The target was the molybdopterin synthase sulfur carrier subunit from unclassified Euryarchaeota.

Target sequence: MRVTVRLMGPYKRAAGIDGDVALDVREPTLGGVLEALAERFPEAGRKLRRSRGKIDPAVWVVLNDAVLRGATPAHAVKDGDRIAFVPIVGGGLR

Starting nanobody, numbered sequentially along the chain: QVQLVETGGGLVQPGGSLRLSCTASGFTFSTSLMTWYRQAPGKQRELVAVITPGGDITNYTDSVRGRFTISRDNTKNMVYLQMNSLKPEDTAVYYCNVLWSNSWGQGTQVTVSS

The two are predicted to dock like this:
């Protein structure tokens, strides 16, 4: 399945990109999105995750137009979804 | 249809203050992450500030941290940007938006000049 991802701040800089990226995702979950990000952008993927593949608590997951409070790797994602990773505290938004 | 109306821009001297306002409609405002962007002449539009739906958490680009404050009023579907200690480098058209919208308002011009 295919999703669009927006990286912000330190994650955007780590990926070296200037816009949104389209990803082909094998598992239809946030965990699958993070795996696809890490395959294409290893440094950004490392910064977004903590031990055991859990999402960094210093980042919000915005799914389409909604902030997901308490998002886990098991959270469902569907074809055409748009996911943004927004730093909550610290770091620039450049 | 997302609609955004920015107001409050103007001409100020360095060190001055302005308060920008944004009226938003066409989406569920109370559950949306709201943002301010700016675009200086010849530059790409850049994200300046972001605020959570509850208004409890904010973040800023480094160049404005400590000088700008984003806030919101969910009862009025409004978002604000208080800009203090303005510098010439803050000169830009300022836009508000929700994260994924491709609809932009006209923006409001902020000019900081002696």
């Amino acid at each position: 399945m295919r999703v669009t991802v927006r990286l912000m701040g330190p994650y955007k800089r780590a990926a070296g990109i200037d816009g949104d990226v389209a990803l082909d995702v094998r598992e239809p979950t946030l965990g699958g999105v993070l795996e696809a990000l890490a395959e294409r952008f290893p440094e950004a993927g490392r910064k977004l995750r903590r031990s055991r593949g859990k999402i960094d608590p210093a980042v919000w997951v915005v799914l389409n137009d909604a902030v997901l409070r308490g998002a886990t790797p098991a959270h469902a994602v569907k074809d055409g979804d748009r996911i943004a990773f927004v730093p909550i505290v610290g770091g620039g938004l450049r | 249809q997302v609609q955004l109306v920015e107001t409050g821009g103007g001409l100020v001297q360095p060190g001055g203050s302005l308060r920008l306002s944004c009226t938003a409609s066409g989406f569920t405002f109370s559950t949306s992450l709201m943002t301010w962007y700016r675009q200086a002449p010849g530059k790409q539009r850049e994200l300046v500030a972001v605020i959570t739906p509850g208004g409890d958490i904010t973040n800023y680009t480094d160049s404005v941290r400590g000088r700008f404050t984003i806030s919101r009023d969910n009862t009025k579907n409004m978002v604000y940007l208080q800009m203090n200690s303005l510098k010439p480098e803050d000169t830009a058209v300022y836009y508000c938006n929700v994260l994924w919208s491709n609809s932009w308002g006209q923006g409001t011009q902020v000019t900081v000049s002696s």

All structures and binding outcomes here were computed predictions, not measurements.

The first mutant had glutamate in place of Trp100, in the binder's CDR3, and ranked worse than the starting design. The tryptophan had lain against the target's Arg6, Arg82, Ile83 and Ala84, with hydrogen bonds to Asn64 and Arg82. With glutamate, the complex could not be modelled reliably. Nearby arginines might seem to invite an acid, but the broad indole ring probably mattered more.

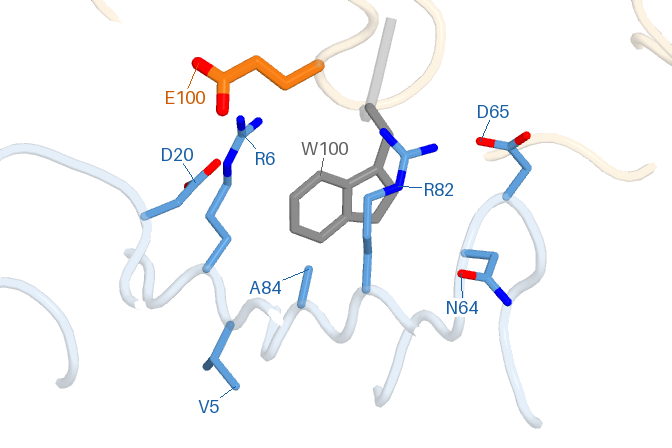
Glutamate in place of Trp100, overlaid on the earlier pose near the target's Arg6, Arg82 and Ala84, with the old side chain gray, the new one orange and target residues blue. The close-ups each come from a single predicted structure, whose polar contacts are dashed; the text follows the consensus of the predictions, so the two can differ.

Serine in place of Thr31, in CDR1, left predicted binding about the same. Threonine had only grazed the target's Asp65 and serine made no lasting contact, so the lost methyl group apparently contributed little. The starting design was kept.

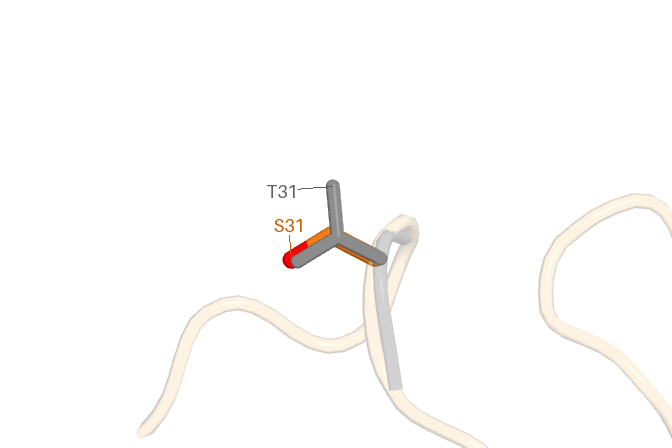
Serine in place of Thr31, with the old binder overlaid on the new pose and no target residue near enough to draw.

With asparagine in place of Thr52, in CDR2, predicted affinity rose. Both side chains rested on the target's Trp60, and the differences appeared in CDR3. The binder's Val98 now met Asp65 and the backbone of Leu99 hydrogen-bonded to it, while Trp100 reached Thr4 but lost its bond to the Asn64 backbone. Asparagine may have let the whole binder settle differently. This mutant became the working design.

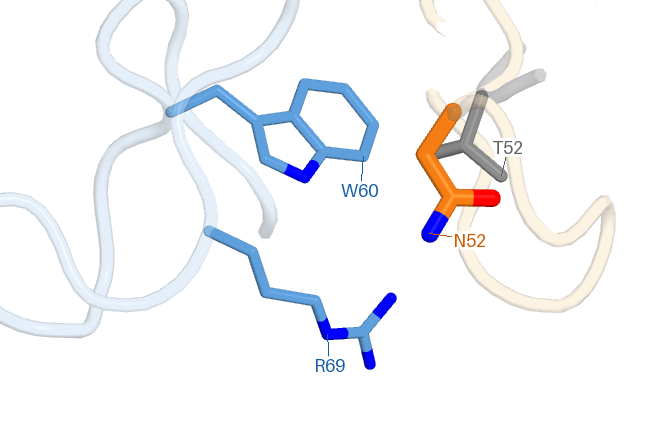
Asparagine in place of Thr52, beside the target's Trp60 and Arg69.

Phenylalanine in place of Gly54, also in CDR2, gave a mutant expected to be a weaker binder. Neither residue held a contact with the target. The binder's Trp100 regained its bond to Asn64, but its packing on Asp65 disappeared, as did Leu99's bond to that residue. Loosening around Asp65 may have been the cost, and the mutation was set aside.

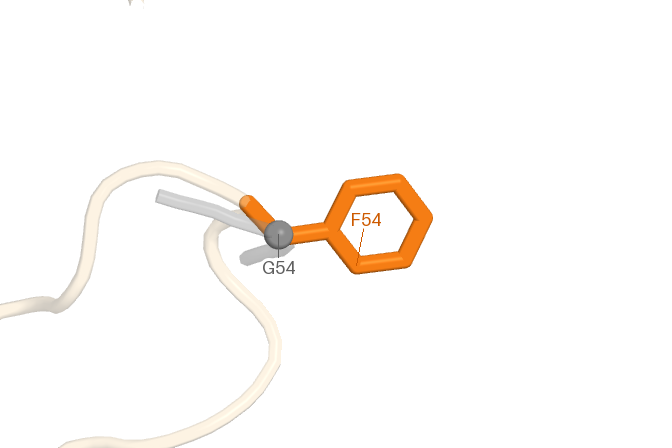
Phenylalanine in place of Gly54, with no target residue close enough to show.

Aspartate in place of Trp100 ranked far worse than the working design. By now the tryptophan touched the target's Thr4, Arg6, Asp20, Asn64, Asp65, Arg82, Ile83 and Ala84. As with glutamate, no dependable pose emerged. A short acid presumably could not cover this patch, and it might also have been repelled by the target's aspartates.

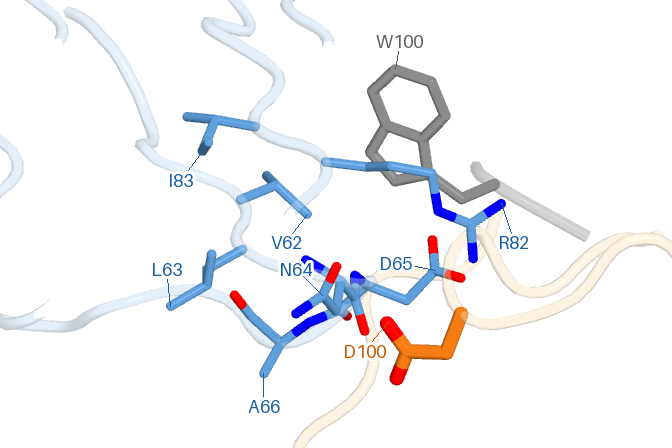
Aspartate in place of Trp100, overlaid on the earlier pose near the target's Asn64, Asp65, Arg82 and Ile83.

Predicted binding was weaker with arginine in place of Val98, in CDR3. Valine had sat against the target's Asp65, whereas arginine only brushed it and formed no salt bridge. An opposite charge helps only if it can be positioned, which this long side chain apparently was not. Valine stayed.

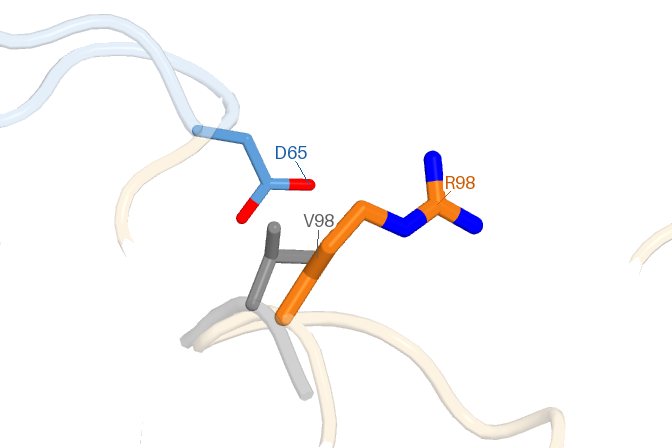
Arginine in place of Val98, near the target's Asp65.

The next mutant combined threonine in place of Ser32, phenylalanine in place of Gly54, alanine in place of Thr58 and arginine in place of Asn102, and it ranked better. In CDR1, Thr32 leaned on the target's Asp65, which serine had hardly reached. In CDR2, Phe54 skimmed Arg69, and Ala58 stayed as marginal to Trp60 and Ile88 as threonine had been. Position 102, in CDR3, had no stable contact before or after. The binder's Glu46 also gained a salt bridge to the target's Arg94. No single mutation could be credited, and Phe54 alone had ranked worse. All four entered the working design.

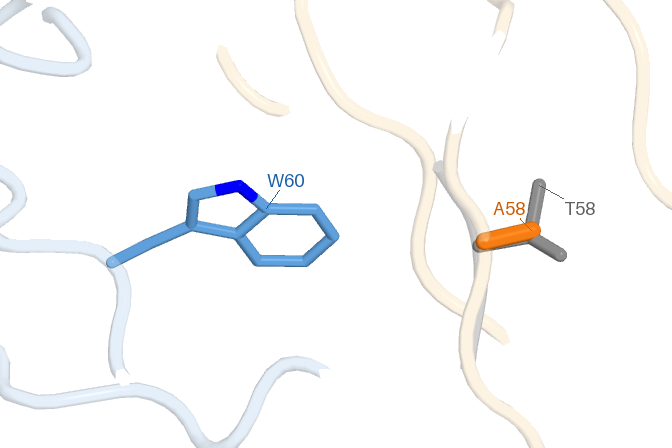
Alanine in place of Thr58, near the target's Trp60.

Valine in place of Ile57, in CDR2, made no appreciable difference to predicted affinity. Both branched side chains lay on the target's Trp60, suggesting that isoleucine's extra carbon was dispensable. Isoleucine was retained.

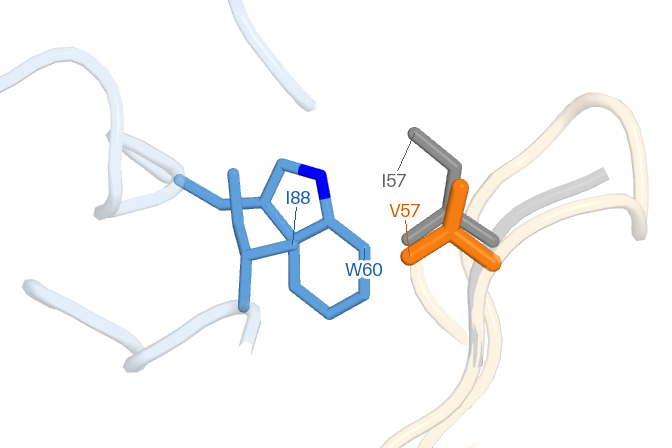
Valine in place of Ile57, with the target's Trp60 and Ile88.

Glycine in place of Asp56, in CDR2, was expected to make a stronger binder. The aspartate's original salt bridge to the target's Arg69 had already lapsed, and glycine made no contact either. The binder's Phe54 now rested on Val67, although Val50 came off Trp60, Asn59 came off Ile88 and Trp100 lost its backbone bond to Arg82. Glycine's flexibility may have helped the loop bring the phenyl ring to the target. The mutation was carried forward.

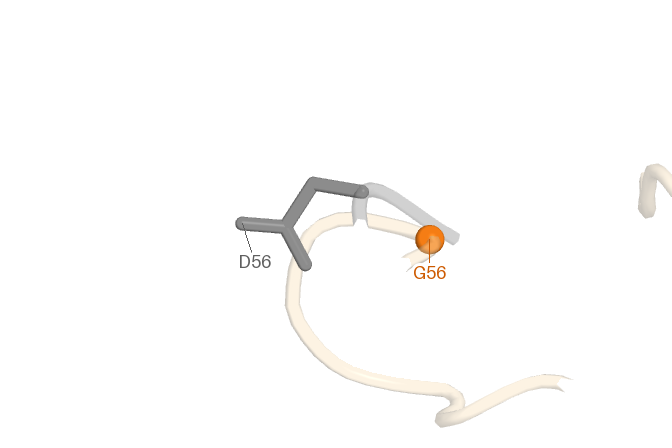
Glycine in place of Asp56, with no target residue within drawing range.

Next door, aspartate in place of Gly55 ranked better than the working design and was adopted. Neither residue engaged the target steadily and no other contact changed, so the contacts did not explain the result.

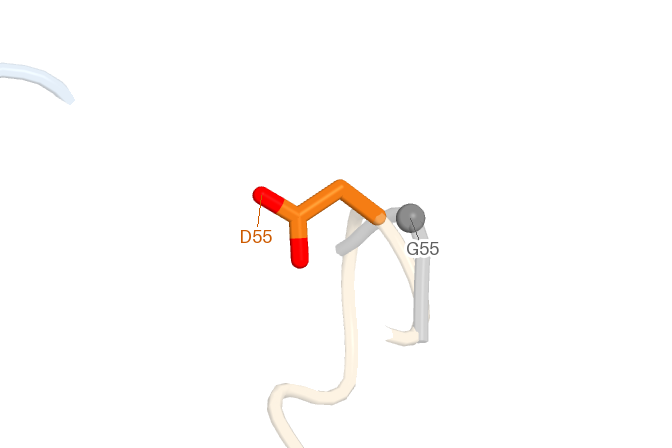
Aspartate in place of Gly55, with no target residue nearby to draw.

Predicted affinity held level with tryptophan in place of Phe54. Both rings lay against the target's Val67 and Arg69, and tryptophan added a hydrogen bond to the Val67 backbone. That bond brought no evident benefit, perhaps because it merely replaced one to water. Phenylalanine remained.

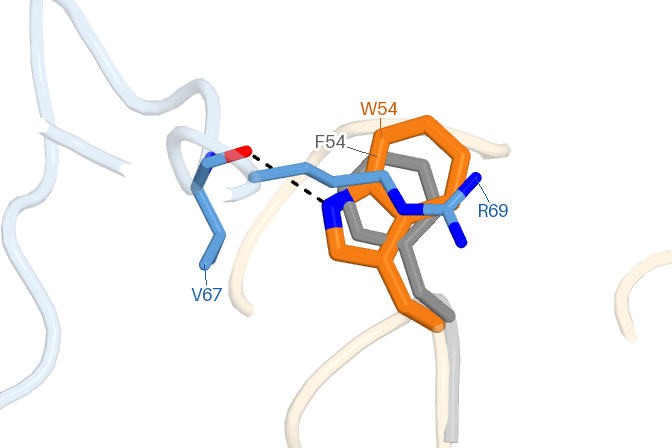
Tryptophan in place of Phe54, beside the target's Val67 and Arg69.

A mutant with leucine in place of Val98 ranked about the same. Leucine kept the contact with the target's Asp65, while the binder's Thr32 lost its own. The extra bulk seemed tolerable but of no net use, and the working design was unchanged.

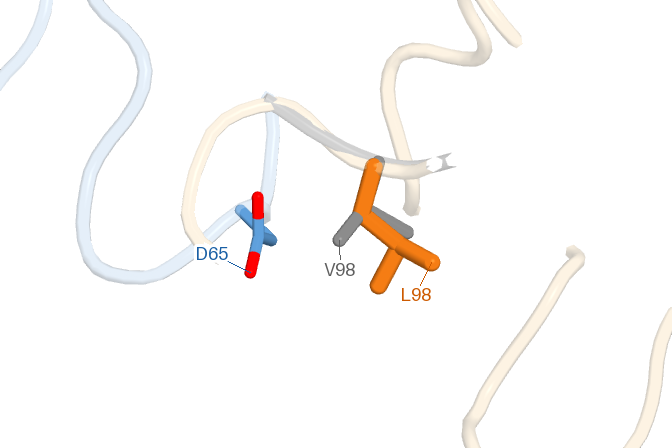
Leucine in place of Val98, against the target's Asp65.

Leucine in place of Phe54, methionine in place of Ile57, isoleucine in place of Leu99 and asparagine in place of Arg102 were made together, and predicted affinity fell. Leu54 still met the target's Val67 and Arg69, and Met57 still met Trp60. Ile99 preserved the backbone bonds to Arg6 and Asp65 and the contact with Met8, but leaned on Arg6 instead of Val62. Asn102 removed a positive charge that had sat near the target's Arg82, while the binder's Val50 returned to Trp60 and Trp100 regained its backbone bond to Arg82. Losing the ring at 54 or the leucine shape at 99 could have outweighed these gains, but the effects could not be separated. None was kept.

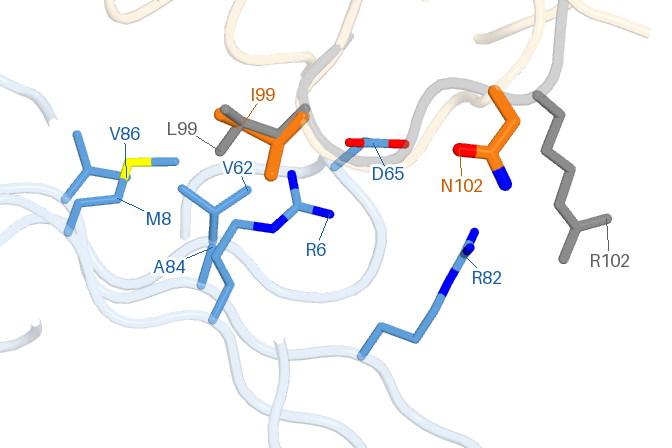
Isoleucine in place of Leu99 and asparagine in place of Arg102, with the target's Arg6, Met8, Val62, Asp65 and Arg82.

With alanine in place of Val98, predicted binding was essentially unchanged. Even alanine reached the target's Asp65. The binder's Thr32 slipped off Asp65 and Leu99 off Met8, while Trp100 recovered its backbone bond to Arg82. Position 98 thus seemed to accept nonpolar side chains of several sizes, and valine stayed.

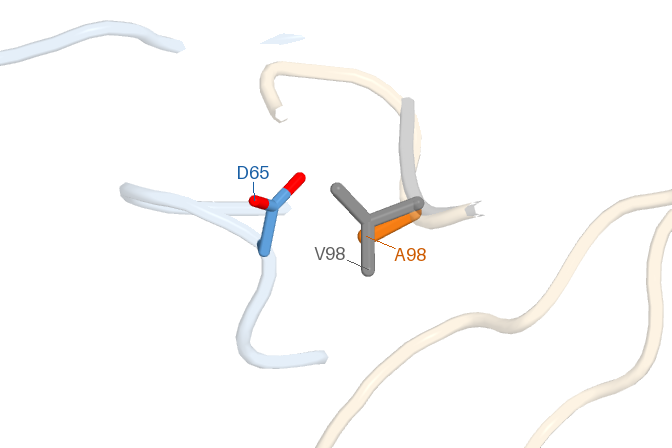
Alanine in place of Val98, next to the target's Asp65.

Leucine in place of Asn52 produced a mutant expected to be a far weaker binder. Leucine still touched the target's Trp60 and also reached Val67. In CDR3, Leu99 lost Met8 and Trp100 regained its bond to Arg82, but both shifts had been harmless in the Ala98 mutant. The contacts therefore did not account for so large a drop. Asparagine, which had also outranked threonine, may have suited the loop's shape, and it was retained.

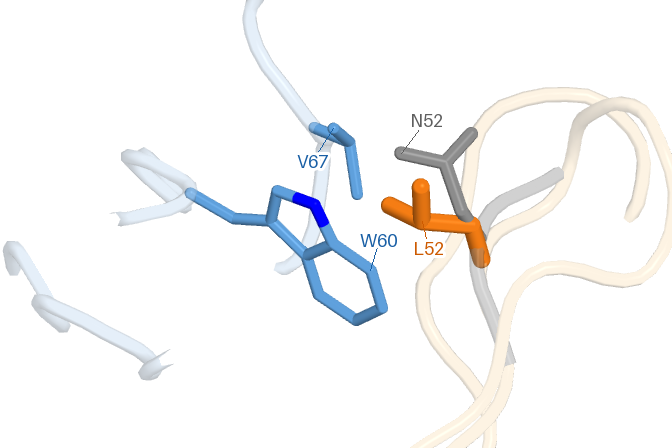
Leucine in place of Asn52, with the target's Trp60 and Val67.

Predicted affinity fell sharply with aspartate in place of Leu99. The backbone bond to the target's Arg6 survived, but the bond to Asp65 and the packing on Met8 and Val62 were gone. The binder's Leu33 lost its backbone bond to Asp65, and Val98 lost its contact there. Thr32 traded packing on Asp65 for a hydrogen bond to its backbone, Val50 met Trp60, and Trp100 bonded to Asn64. A carboxylate was probably a poor match for a nonpolar patch next to an acidic residue. Leucine stayed.

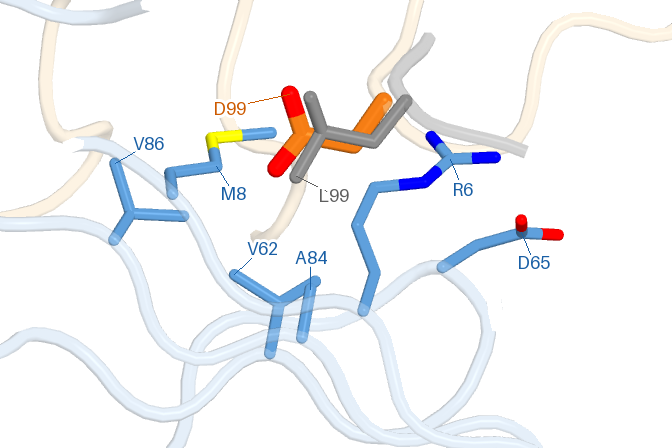
Aspartate in place of Leu99, among the target's Arg6, Met8, Val62 and Asp65.

A mutant carrying threonine in place of Asn52, arginine in place of Phe54, leucine in place of Ile57 and asparagine in place of Arg102 ranked far worse. Thr52 and Leu57 both remained on the target's Trp60, and Asn102 again removed the charge near Arg82. Arg54 gave up the packing on Val67 and Arg69 and put a positive charge beside the latter. The binder's Asp55 formed a salt bridge with Arg69 and Leu47 met Met8, while Thr32 left Asp65. Repulsion at 54 and the loss of Asn52 were plausible causes, though neither was isolated here. The set was discarded.

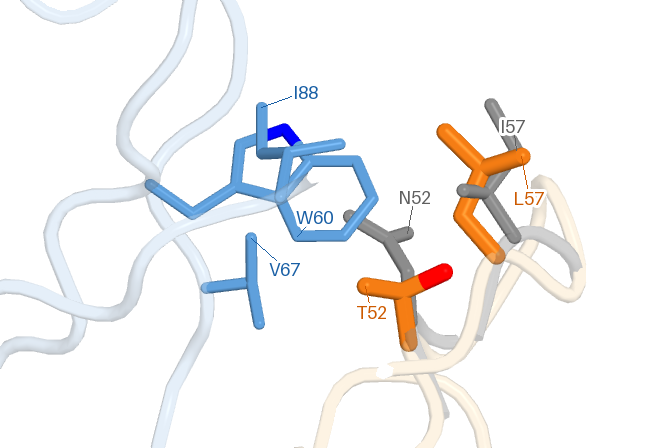
Leucine in place of Ile57 and threonine in place of Asn52, with the target's Trp60, Val67 and Ile88.

The best design overall was the working design reached when Asp55 was added. It differed from the start by Thr32, Asn52, Phe54, Asp55, Gly56, Ala58 and Arg102, ranked far better, and had a confidently modelled interface.

Final sequence: QVQLVETGGGLVQPGGSLRLSCTASGFTFSTTLMTWYRQAPGKQRELVAVINPFDGIANYTDSVRGRFTISRDNTKNMVYLQMNSLKPEDTAVYYCNVLWSRSWGQGTQVTVSS

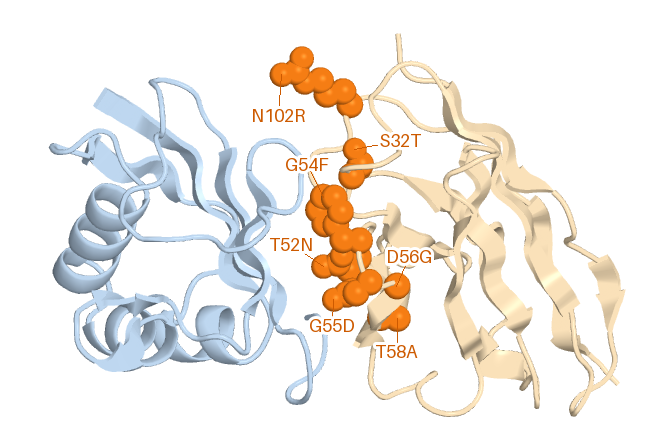
The whole final complex, with the target pale blue, the binder pale orange and the side chains that differ from the start as orange spheres.

The predictions favored a binder anchored through CDR3, with tryptophan at 100 spread across the target's strands around Arg6 and Arg82 to Ala84, and leucine at 99 on Met8 and Val62. The target's Asp65 was a hub, hydrogen-bonded by the backbones of the binder's Leu33, Leu99 and Trp100 and flanked by Thr32 and a nonpolar residue at 98, where alanine, valine and leucine served alike.

On the target's Trp60, the predictions favored asparagine at binder position 52 and accepted isoleucine or valine at 57, with Leu33 alongside. Phenylalanine or tryptophan at 54 covered Val67 and Arg69, but only in the remodelled loop, where Asp55 and Gly56 each helped without touching the target. The binder's Leu47, Val50, Asn59 and Thr61 met the target's tail between Pro87 and Arg94, though these positions were never varied.

The predictions argued against acids at 99 or 100, arginine at 98, leucine at 52 and, less certainly, arginine at 54. Placing an opposite charge near a charged target residue was no substitute for a side chain that fitted the surface.